Side-chain replacements in a minibinder against a family 1 glycosyltransferase

The target was a glycosyltransferase family 1 protein from Rhizobiaceae.

Target sequence: MDLLRFFRTSRRPAAPAAEQNDLYIYRSAGPKRIVVVTLFDVARDKHDEIIAKVGKTFAGYDKIVYVTDLPEFLHFRAAGAAFEYFPSLAEQKRHHDTLSWRAYLAARWEIILAKWQPEHVLAYGANIDRFLAAAEEQA

Starting binder sequence: MTREELREELEKMTVEELKRRAQRLADRLMEYEDGIDDAYESFRDALKGAPDNPQALRAHIVQGEAILEQLEELAAEQ

Structure prediction before any mutation:
Amino acid sequence: MDLLRFFRTSRRPAAPAAEQNDLYIYRSAGPKRIVVVTLFDVARDKHDEIIAKVGKTFAGYDKIVYVTDLPEFLHFRAAGAAFEYFPSLAEQKRHHDTLSWRAYLAARWEIILAKWQPEHVLAYGANIDRFLAAAEEQA
Amino acid sequence: MTREELREELEKMTVEELKRRAQRLADRLMEYEDGIDDAYESFRDALKGAPDNPQALRAHIVQGEAILEQLEELAAEQ
Repeated sequence: MDLLRFFRTSRRPAAPAAEQNDLYIYRSAGPKRIVVVTLFDVARDKHDEIIAKVGKTFAGYDKIVYVTDLPEFLHFRAAGAAFEYFPSLAEQKRHHDTLSWRAYLAARWEIILAKWQPEHVLAYGANIDRFLAAAEEQA
Repeated sequence: MTREELREELEKMTVEELKRRAQRLADRLMEYEDGIDDAYESFRDALKGAPDNPQALRAHIVQGEAILEQLEELAAEQ
């Protein structure tokens, strides 16, 4: 005969969203349907698969905007998408730094969100919070 | 010119020289407007947050030159 007692409630770790594990979801109230997709620390040779998948999933949207830390952009343009650029962590390190890269790039991120007012924000590779944290850690 | 040679050149410039270099680069990017202004607008918007900061100016000039090279290569293929 076993006695069962309530265990002390433990904090549950944050579970991934049921939809996708590596995605930020950002609700927009804008009139256009726009998706922003961040590709931080994603190798160029992975971009084509991601573009194909995102283009299928959001085929009815007015614009898909890729935010990347690589200078290559013609493949986004060929897919009819828009392009926004952040200096890579390596590029940030190459400049004699009196600038808080985290603070500057956080402000730039807010400009991008205000410009596009996306219904969704998806992330592949490092997300924006992780990218900004890495910018701070290397300072 | 290599990226590293460009970076070395930019390190020698004053803030005013960097601003002029960035403006000339923006003007060249605008020449490649083809109904979709993503490269020019992305570069212009990046400069708004850093017009007087030499580290940000240098980083954006290096990347803007890489973008321009891609546009020039595409145009030459026609």

All structures and binding outcomes described here were predicted by computation, and none was measured in an experiment.

1. E41Y, S42G and A59L were made in the starting binder, the initial reference for comparison. Glu41 had formed a salt bridge with target Lys115, Ser42 had touched target Glu84, and Ala59 had nestled against target Pro87, His95 and Trp101. The predicted effect was strongly unfavorable. The variant could not be placed reliably on the target, so crowding by leucine remained only a possibility.

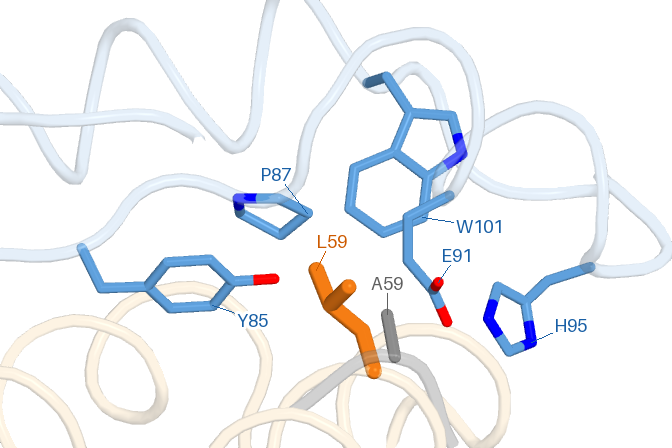
A59L, laid onto the earlier pose, with the old side chain gray, the new one orange, and target residues including Pro87, His95 and Trp101 blue. These views use one predicted model apiece and draw its polar contacts as dashes; only those that persist from model to model count as bonds in the text.

2. D45Y, A46Y and R58S were tried together. Asp45 had paired with target Lys115, the Ala46 backbone had hydrogen-bonded to target Tyr104, and Arg58 had rested on target His95. Carrying these replacements, the modelled complex appeared far less stable than the reference. No dependable binding arrangement emerged, perhaps because two aromatic rings were hard to accommodate on this stretch of helix 3.

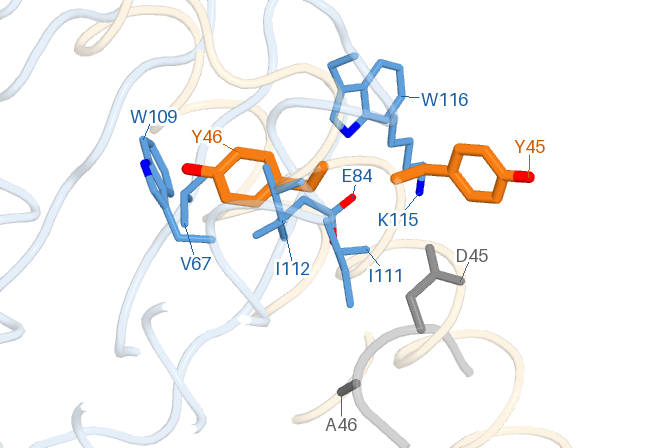
D45Y and A46Y, laid onto the earlier pose, with target Glu84, Trp109, Lys115 and Trp116.

3. Consider E4D, E41D and A56V. Glu4 and Glu41 had formed salt bridges with target Arg94 and Lys115, respectively, while Ala56 in helix 4 had only grazed target Leu99 and Trp101. Predicted binding improved greatly, and this variant became the reference. Asp4 kept its bridge, Asp41 had no lasting contact, and Val56 lay against target Trp101 and Tyr104. Fuller nonpolar contact with these rings was a plausible source of the gain, although the replacements were not separated.

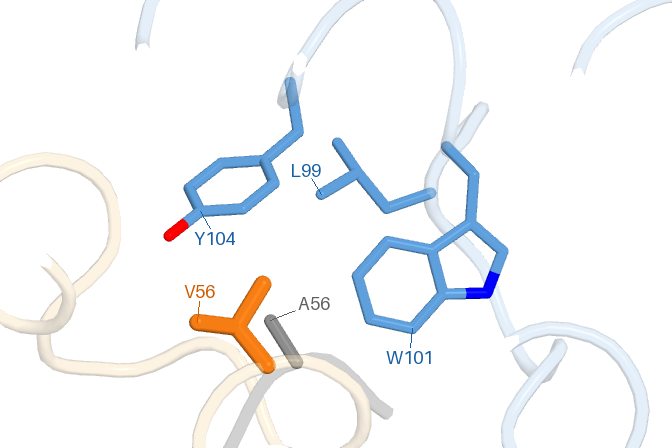
A56V with target Leu99, Trp101 and Tyr104.

4. M30G in helix 2 and R44V in helix 3 replaced residues that had no persistent contact with the target. Computed binding afterward was stronger, and both were carried forward. Neither new residue engaged the target consistently in this variant, so the contacts did not explain the gain.

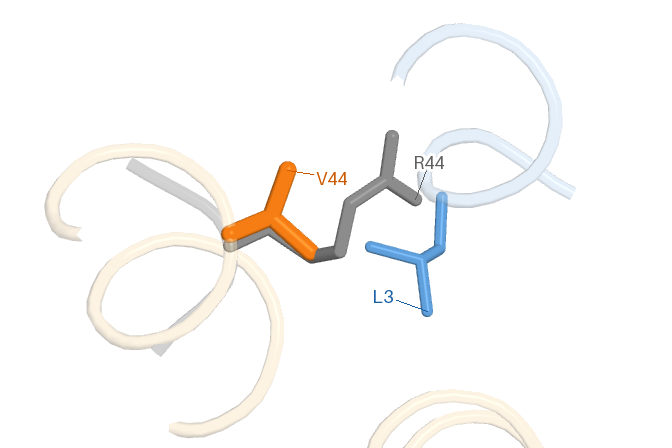
R44V with target Leu3.

5. D38L and P51M altered helix 3 and the following loop. Asp38 had lain against target Ala82 and Phe83, while Pro51 had no regular partner. The predicted effect was unfavorable, and the reference stood. Leu38 met target Arg77 and Ala82, Met51 brushed target Leu3 and Phe7, and binder Ala50 left target Tyr104. Removing proline may have loosened the loop that held Ala50 in place.

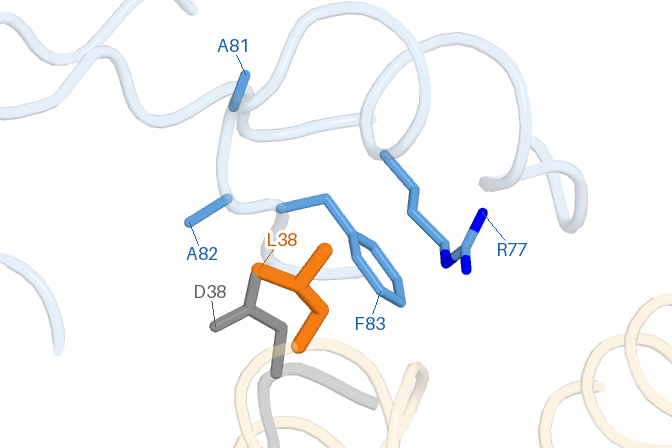
D38L with target Arg77, Ala81, Ala82 and Phe83.

6. E11S, L47E and V56P came together. Glu11 had skimmed target Arg94 and His95, Leu47 had brushed target Phe6, and Val56 had contacted target Trp101 and Tyr104. The modelled complex appeared much less stable than the reference. Pro56 still reached both rings, but the hydrogen bond from binder Ala46 to target Tyr104 vanished, and Ser11 and Glu47 made no lasting contact. Proline may have disturbed helix 4, or the charge at position 47 the binder's own packing.

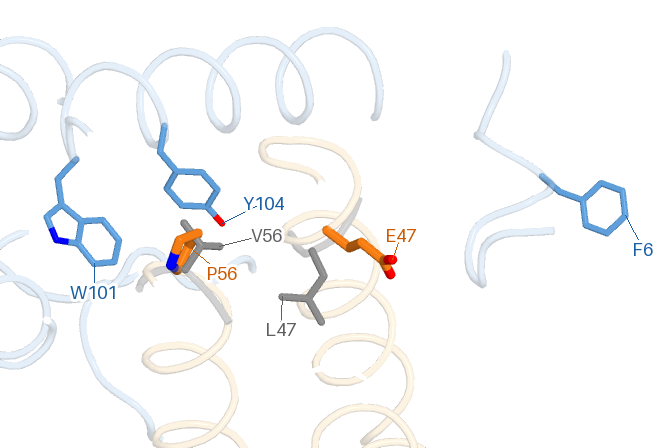
V56P and L47E with target Phe6, Trp101 and Tyr104.

7. Consider E33G, Q55A and Q63A. Loop residue Glu33 had no regular partner. In helix 4, Gln55 had hydrogen-bonded to the target backbone at Thr98 and Leu99, and Gln63 at Pro71. Predicted binding improved, making this variant the reference. Ala55 still touched target His95 and Asp97, Ala63 touched target Tyr85, and binder Ala66 gained contact with target Pro71. Alanine's small size and preference for helices may have outweighed the lost hydrogen bonds.

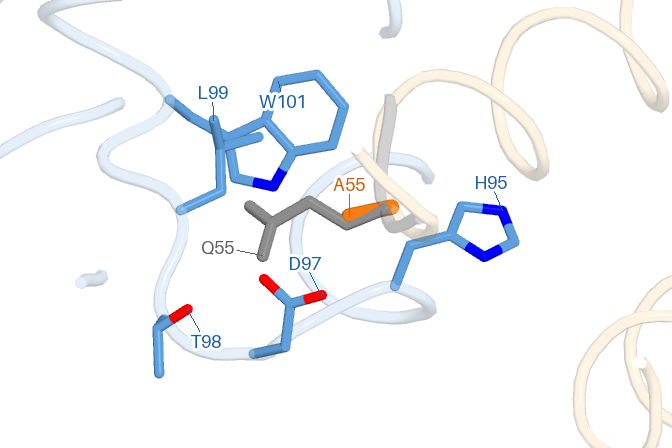
Q55A with target His95, Asp97, Thr98, Leu99 and Trp101.

8. Q23M, S42H and A59Y spanned three helices. Gln23 had contacted target Met1, Leu3 and Phe6, Ser42 had hydrogen-bonded to target Phe83 and Glu84, and Ala59 had faced target Pro87 and Trp101. Computed binding afterward was far weaker. Met23 kept the same partners and His42 still bonded to target Glu84. Both His42 and Tyr59 pressed against target Tyr85, while binder His60 lost target Tyr85 and Pro87, suggesting that the larger rings had displaced it.

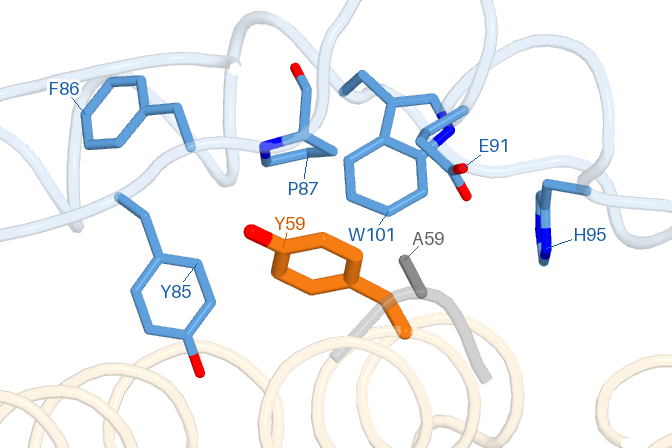
A59Y with target Tyr85, Pro87, His95 and Trp101.

9. E16K and A50W replaced Glu16, which had grazed target Met1, and loop residue Ala50, which had rested on target Tyr104. There was essentially no predicted effect, and the reference was retained. Lys16 made no lasting contact. Trp50 kept target Tyr104 and added Ala107, but binder Val44 and Val56 lost target Phe7 and Trp101, respectively. Gains and losses may have cancelled.

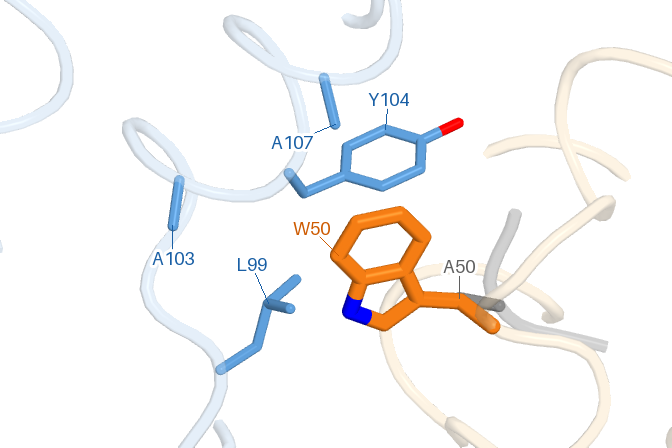
A50W with target Leu99, Ala103, Tyr104 and Ala107.

10. E8A, V15L and G35L changed positions without persistent target contacts. Carrying them, the modelled complex appeared more stable, and the variant became the reference. Only Leu35, in the loop before helix 3, engaged the target, through a hydrogen bond from its backbone to target Arg77. Binder Ala39, Ser42 and Gln70 gained packing with target Phe83, Glu84 and Phe73, respectively. A less flexible loop may have seated the binder better, though the other replacements could have contributed.

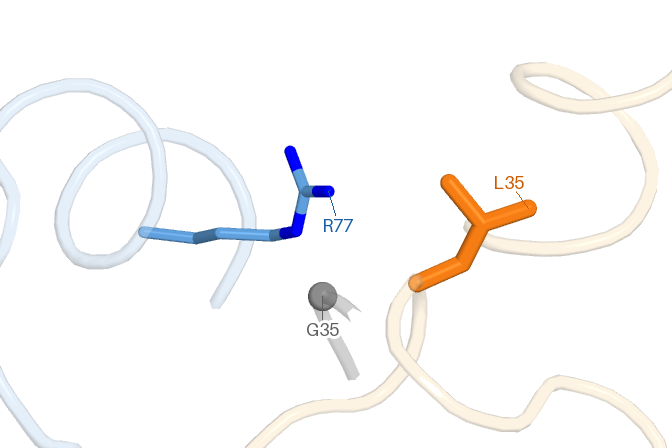
G35L with target Arg77.

11. Consider K19R, L35V and A46V. Lys19 had skimmed target Met1, while the backbones of Leu35 and Ala46 had bonded to target Arg77 and Tyr104. Predicted binding worsened greatly. Both hydrogen bonds were lost, Arg19 found no regular partner, and the binder shifted. Valine branches close to the backbone and may have disturbed the geometry at either site.

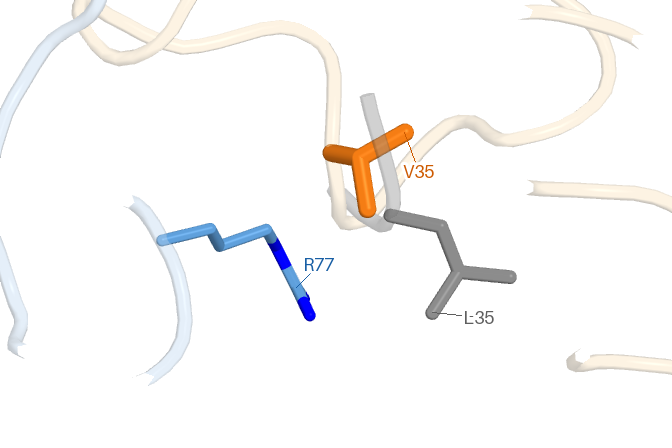
L35V with target Arg77.

12. Q23Y, G30Y and A59N were combined. Gln23 had touched target Leu3, Gly30 had no regular partner, and Ala59 had fitted against target Pro87 and Trp101. Computed binding afterward was much weaker. Neither tyrosine held a target contact. Asn59 hydrogen-bonded to target Tyr85, but the binder moved, and its Asp4 lost the salt bridge to target Arg94. Limited room at position 59 was again a possible cause.

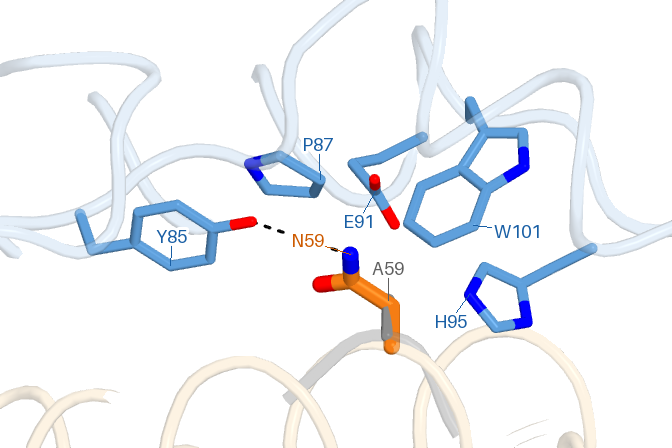
A59N with target Tyr85, Pro87, His95 and Trp101.

13. G33Y, A55L and V62K each added bulk. Gly33 had made no lasting contact, Ala55 had rested on target His95, and Val62 had grazed target Glu91 and His95. The predicted effect was strongly unfavorable. Tyr33 found no partner, Leu55 added target Thr98 and Leu99, and Lys62 paired with target Glu91. Lys62 also lay near target Arg94, whose bridge to binder Asp4 disappeared, so repulsion between positive charges may have contributed.

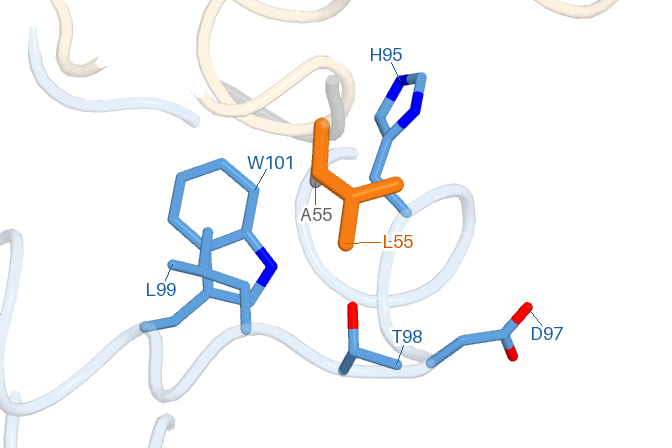
A55L with target His95, Thr98 and Leu99.

14. R20V, A46L and A50Y were introduced. Arg20 had brushed target Met1, while Ala46 and Ala50 had both engaged target Tyr104. The modelled complex appeared far less stable than the reference. The binder shifted, Leu46 met target Arg108 without the former backbone hydrogen bond, and Val20 and Tyr50 held no contact. Since position 50 had tolerated tryptophan, bulk at position 46 seemed the likelier cause.

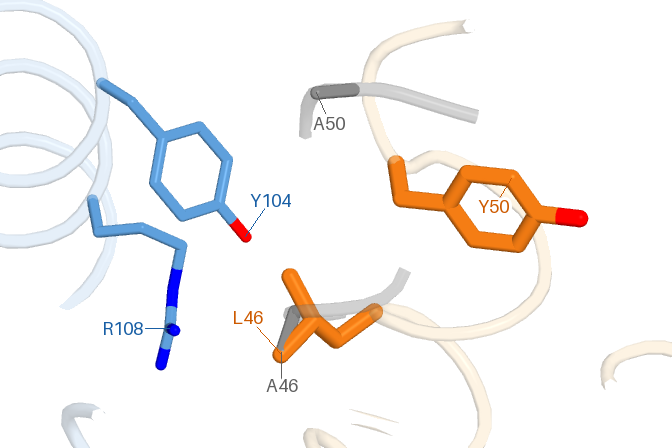
A46L and A50Y with target Tyr104 and Arg108.

15. Consider A26L, G33N and Q70W. Ala26 and Gly33 had no regular partners, whereas Gln70 had lain along target Glu72, Phe73 and Leu74, hydrogen-bonding to the target backbone at Pro71 and Phe73. Predicted binding worsened sharply. Leu26 reached target Phe7, but Trp70 retained only target Leu74, and binder His60 lost its hydrogen bond to target Tyr104. Tryptophan probably could not stand in for an amide that both donates and accepts hydrogen bonds.

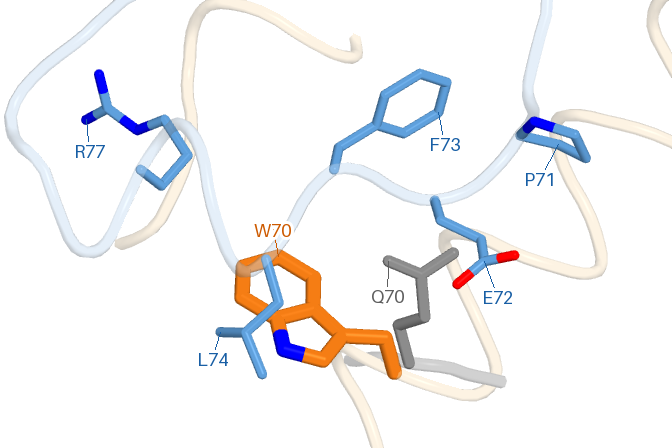
Q70W with target Pro71, Glu72, Phe73 and Leu74.

16. A39L and R58W replaced Ala39, which had fitted against target Phe73 and Phe83, and Arg58, which had touched target His95. Computed binding afterward was far weaker. Both new residues kept those partners, but the binder moved, and its Asp4 and Gln23 lost target Arg94 and Leu3. Either bulky side chain may have acted as a wedge.

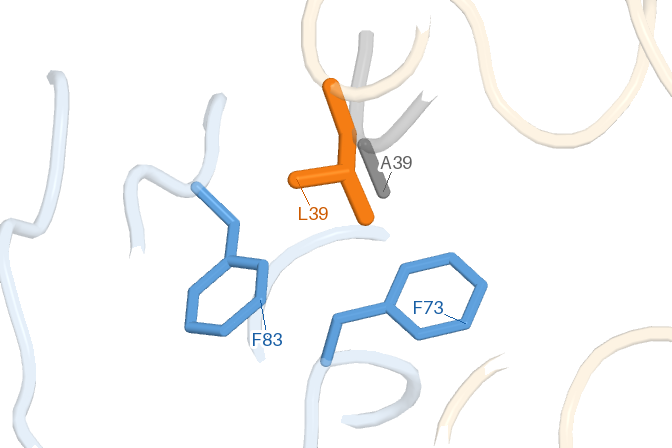
A39L with target Phe73 and Phe83.

17. S42N and N53S exchanged small polar residues. Ser42 had hydrogen-bonded to target Glu84 and the backbone of target Tyr85, and loop residue Asn53 had touched target Leu99. The predicted effect was unfavorable, and the reference stood. Asn42 kept both bonds and Ser53 bonded to target Asp97, but binder Ala39 lost target Phe73. The longer side chain at position 42 may have nudged helix 3.

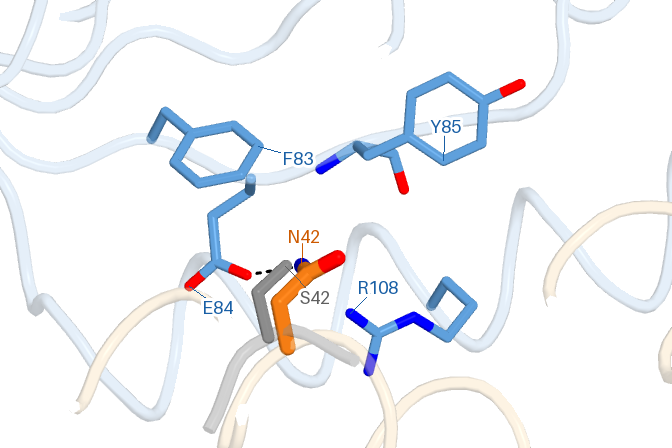
S42N with target Phe83, Glu84, Tyr85 and Arg108.

The best design overall was variant 10, predicted to bind far better than the starting binder. It carried E4D, E8A, V15L, M30G, E33G, G35L, E41D, R44V, Q55A, A56V and Q63A.

Final binder sequence: MTRDELRAELEKMTLEELKRRAQRLADRLGEYGDLIDDAYDSFVDALKGAPDNPAVLRAHIVAGEAILEQLEELAAEQ

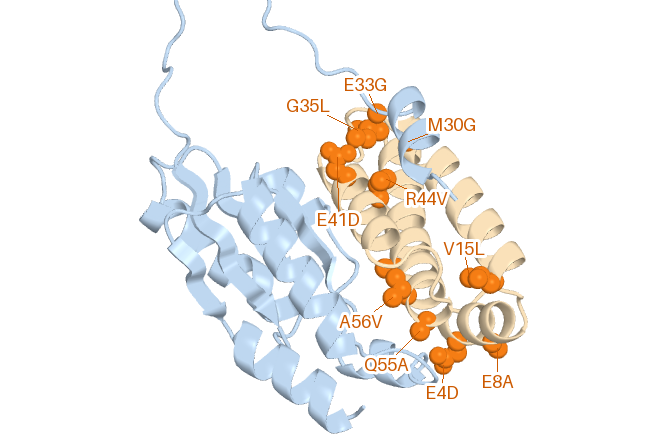
The final complex, with the target pale blue, the binder pale orange, and side chains that differ from the start as orange spheres.

The predictions favored a close fit of helices 3 and 4 against the target's aromatic residues, using compact side chains. Binder Ala39 faced target Phe73 and Phe83, Ala59 faced target Pro87 and Trp101, and Ala63 faced target Tyr85. The slightly larger Val56 reached target Leu99, Trp101 and Tyr104, while binder Ile67 and Leu71 covered target Phe73.

The favored polar contacts were hydrogen bonds from a small Ser42 to target Glu84 and Tyr85, from the Gln70 amide to the target backbone, from His60 and the Ala46 backbone to target Tyr104, and from the Leu35 backbone to target Arg77. Binder Asp4, Arg7 and Asp45 supplied opposite charges for target Arg94, Glu91 and Lys115.

The predictions disfavored variants with larger residues at binder positions 39, 42, 46 or 59, proline at 56, lysine at 62 or tryptophan at 70, although each came with other replacements and its own share remained an inference. New local contacts generally did not compensate when the binder shifted on the target.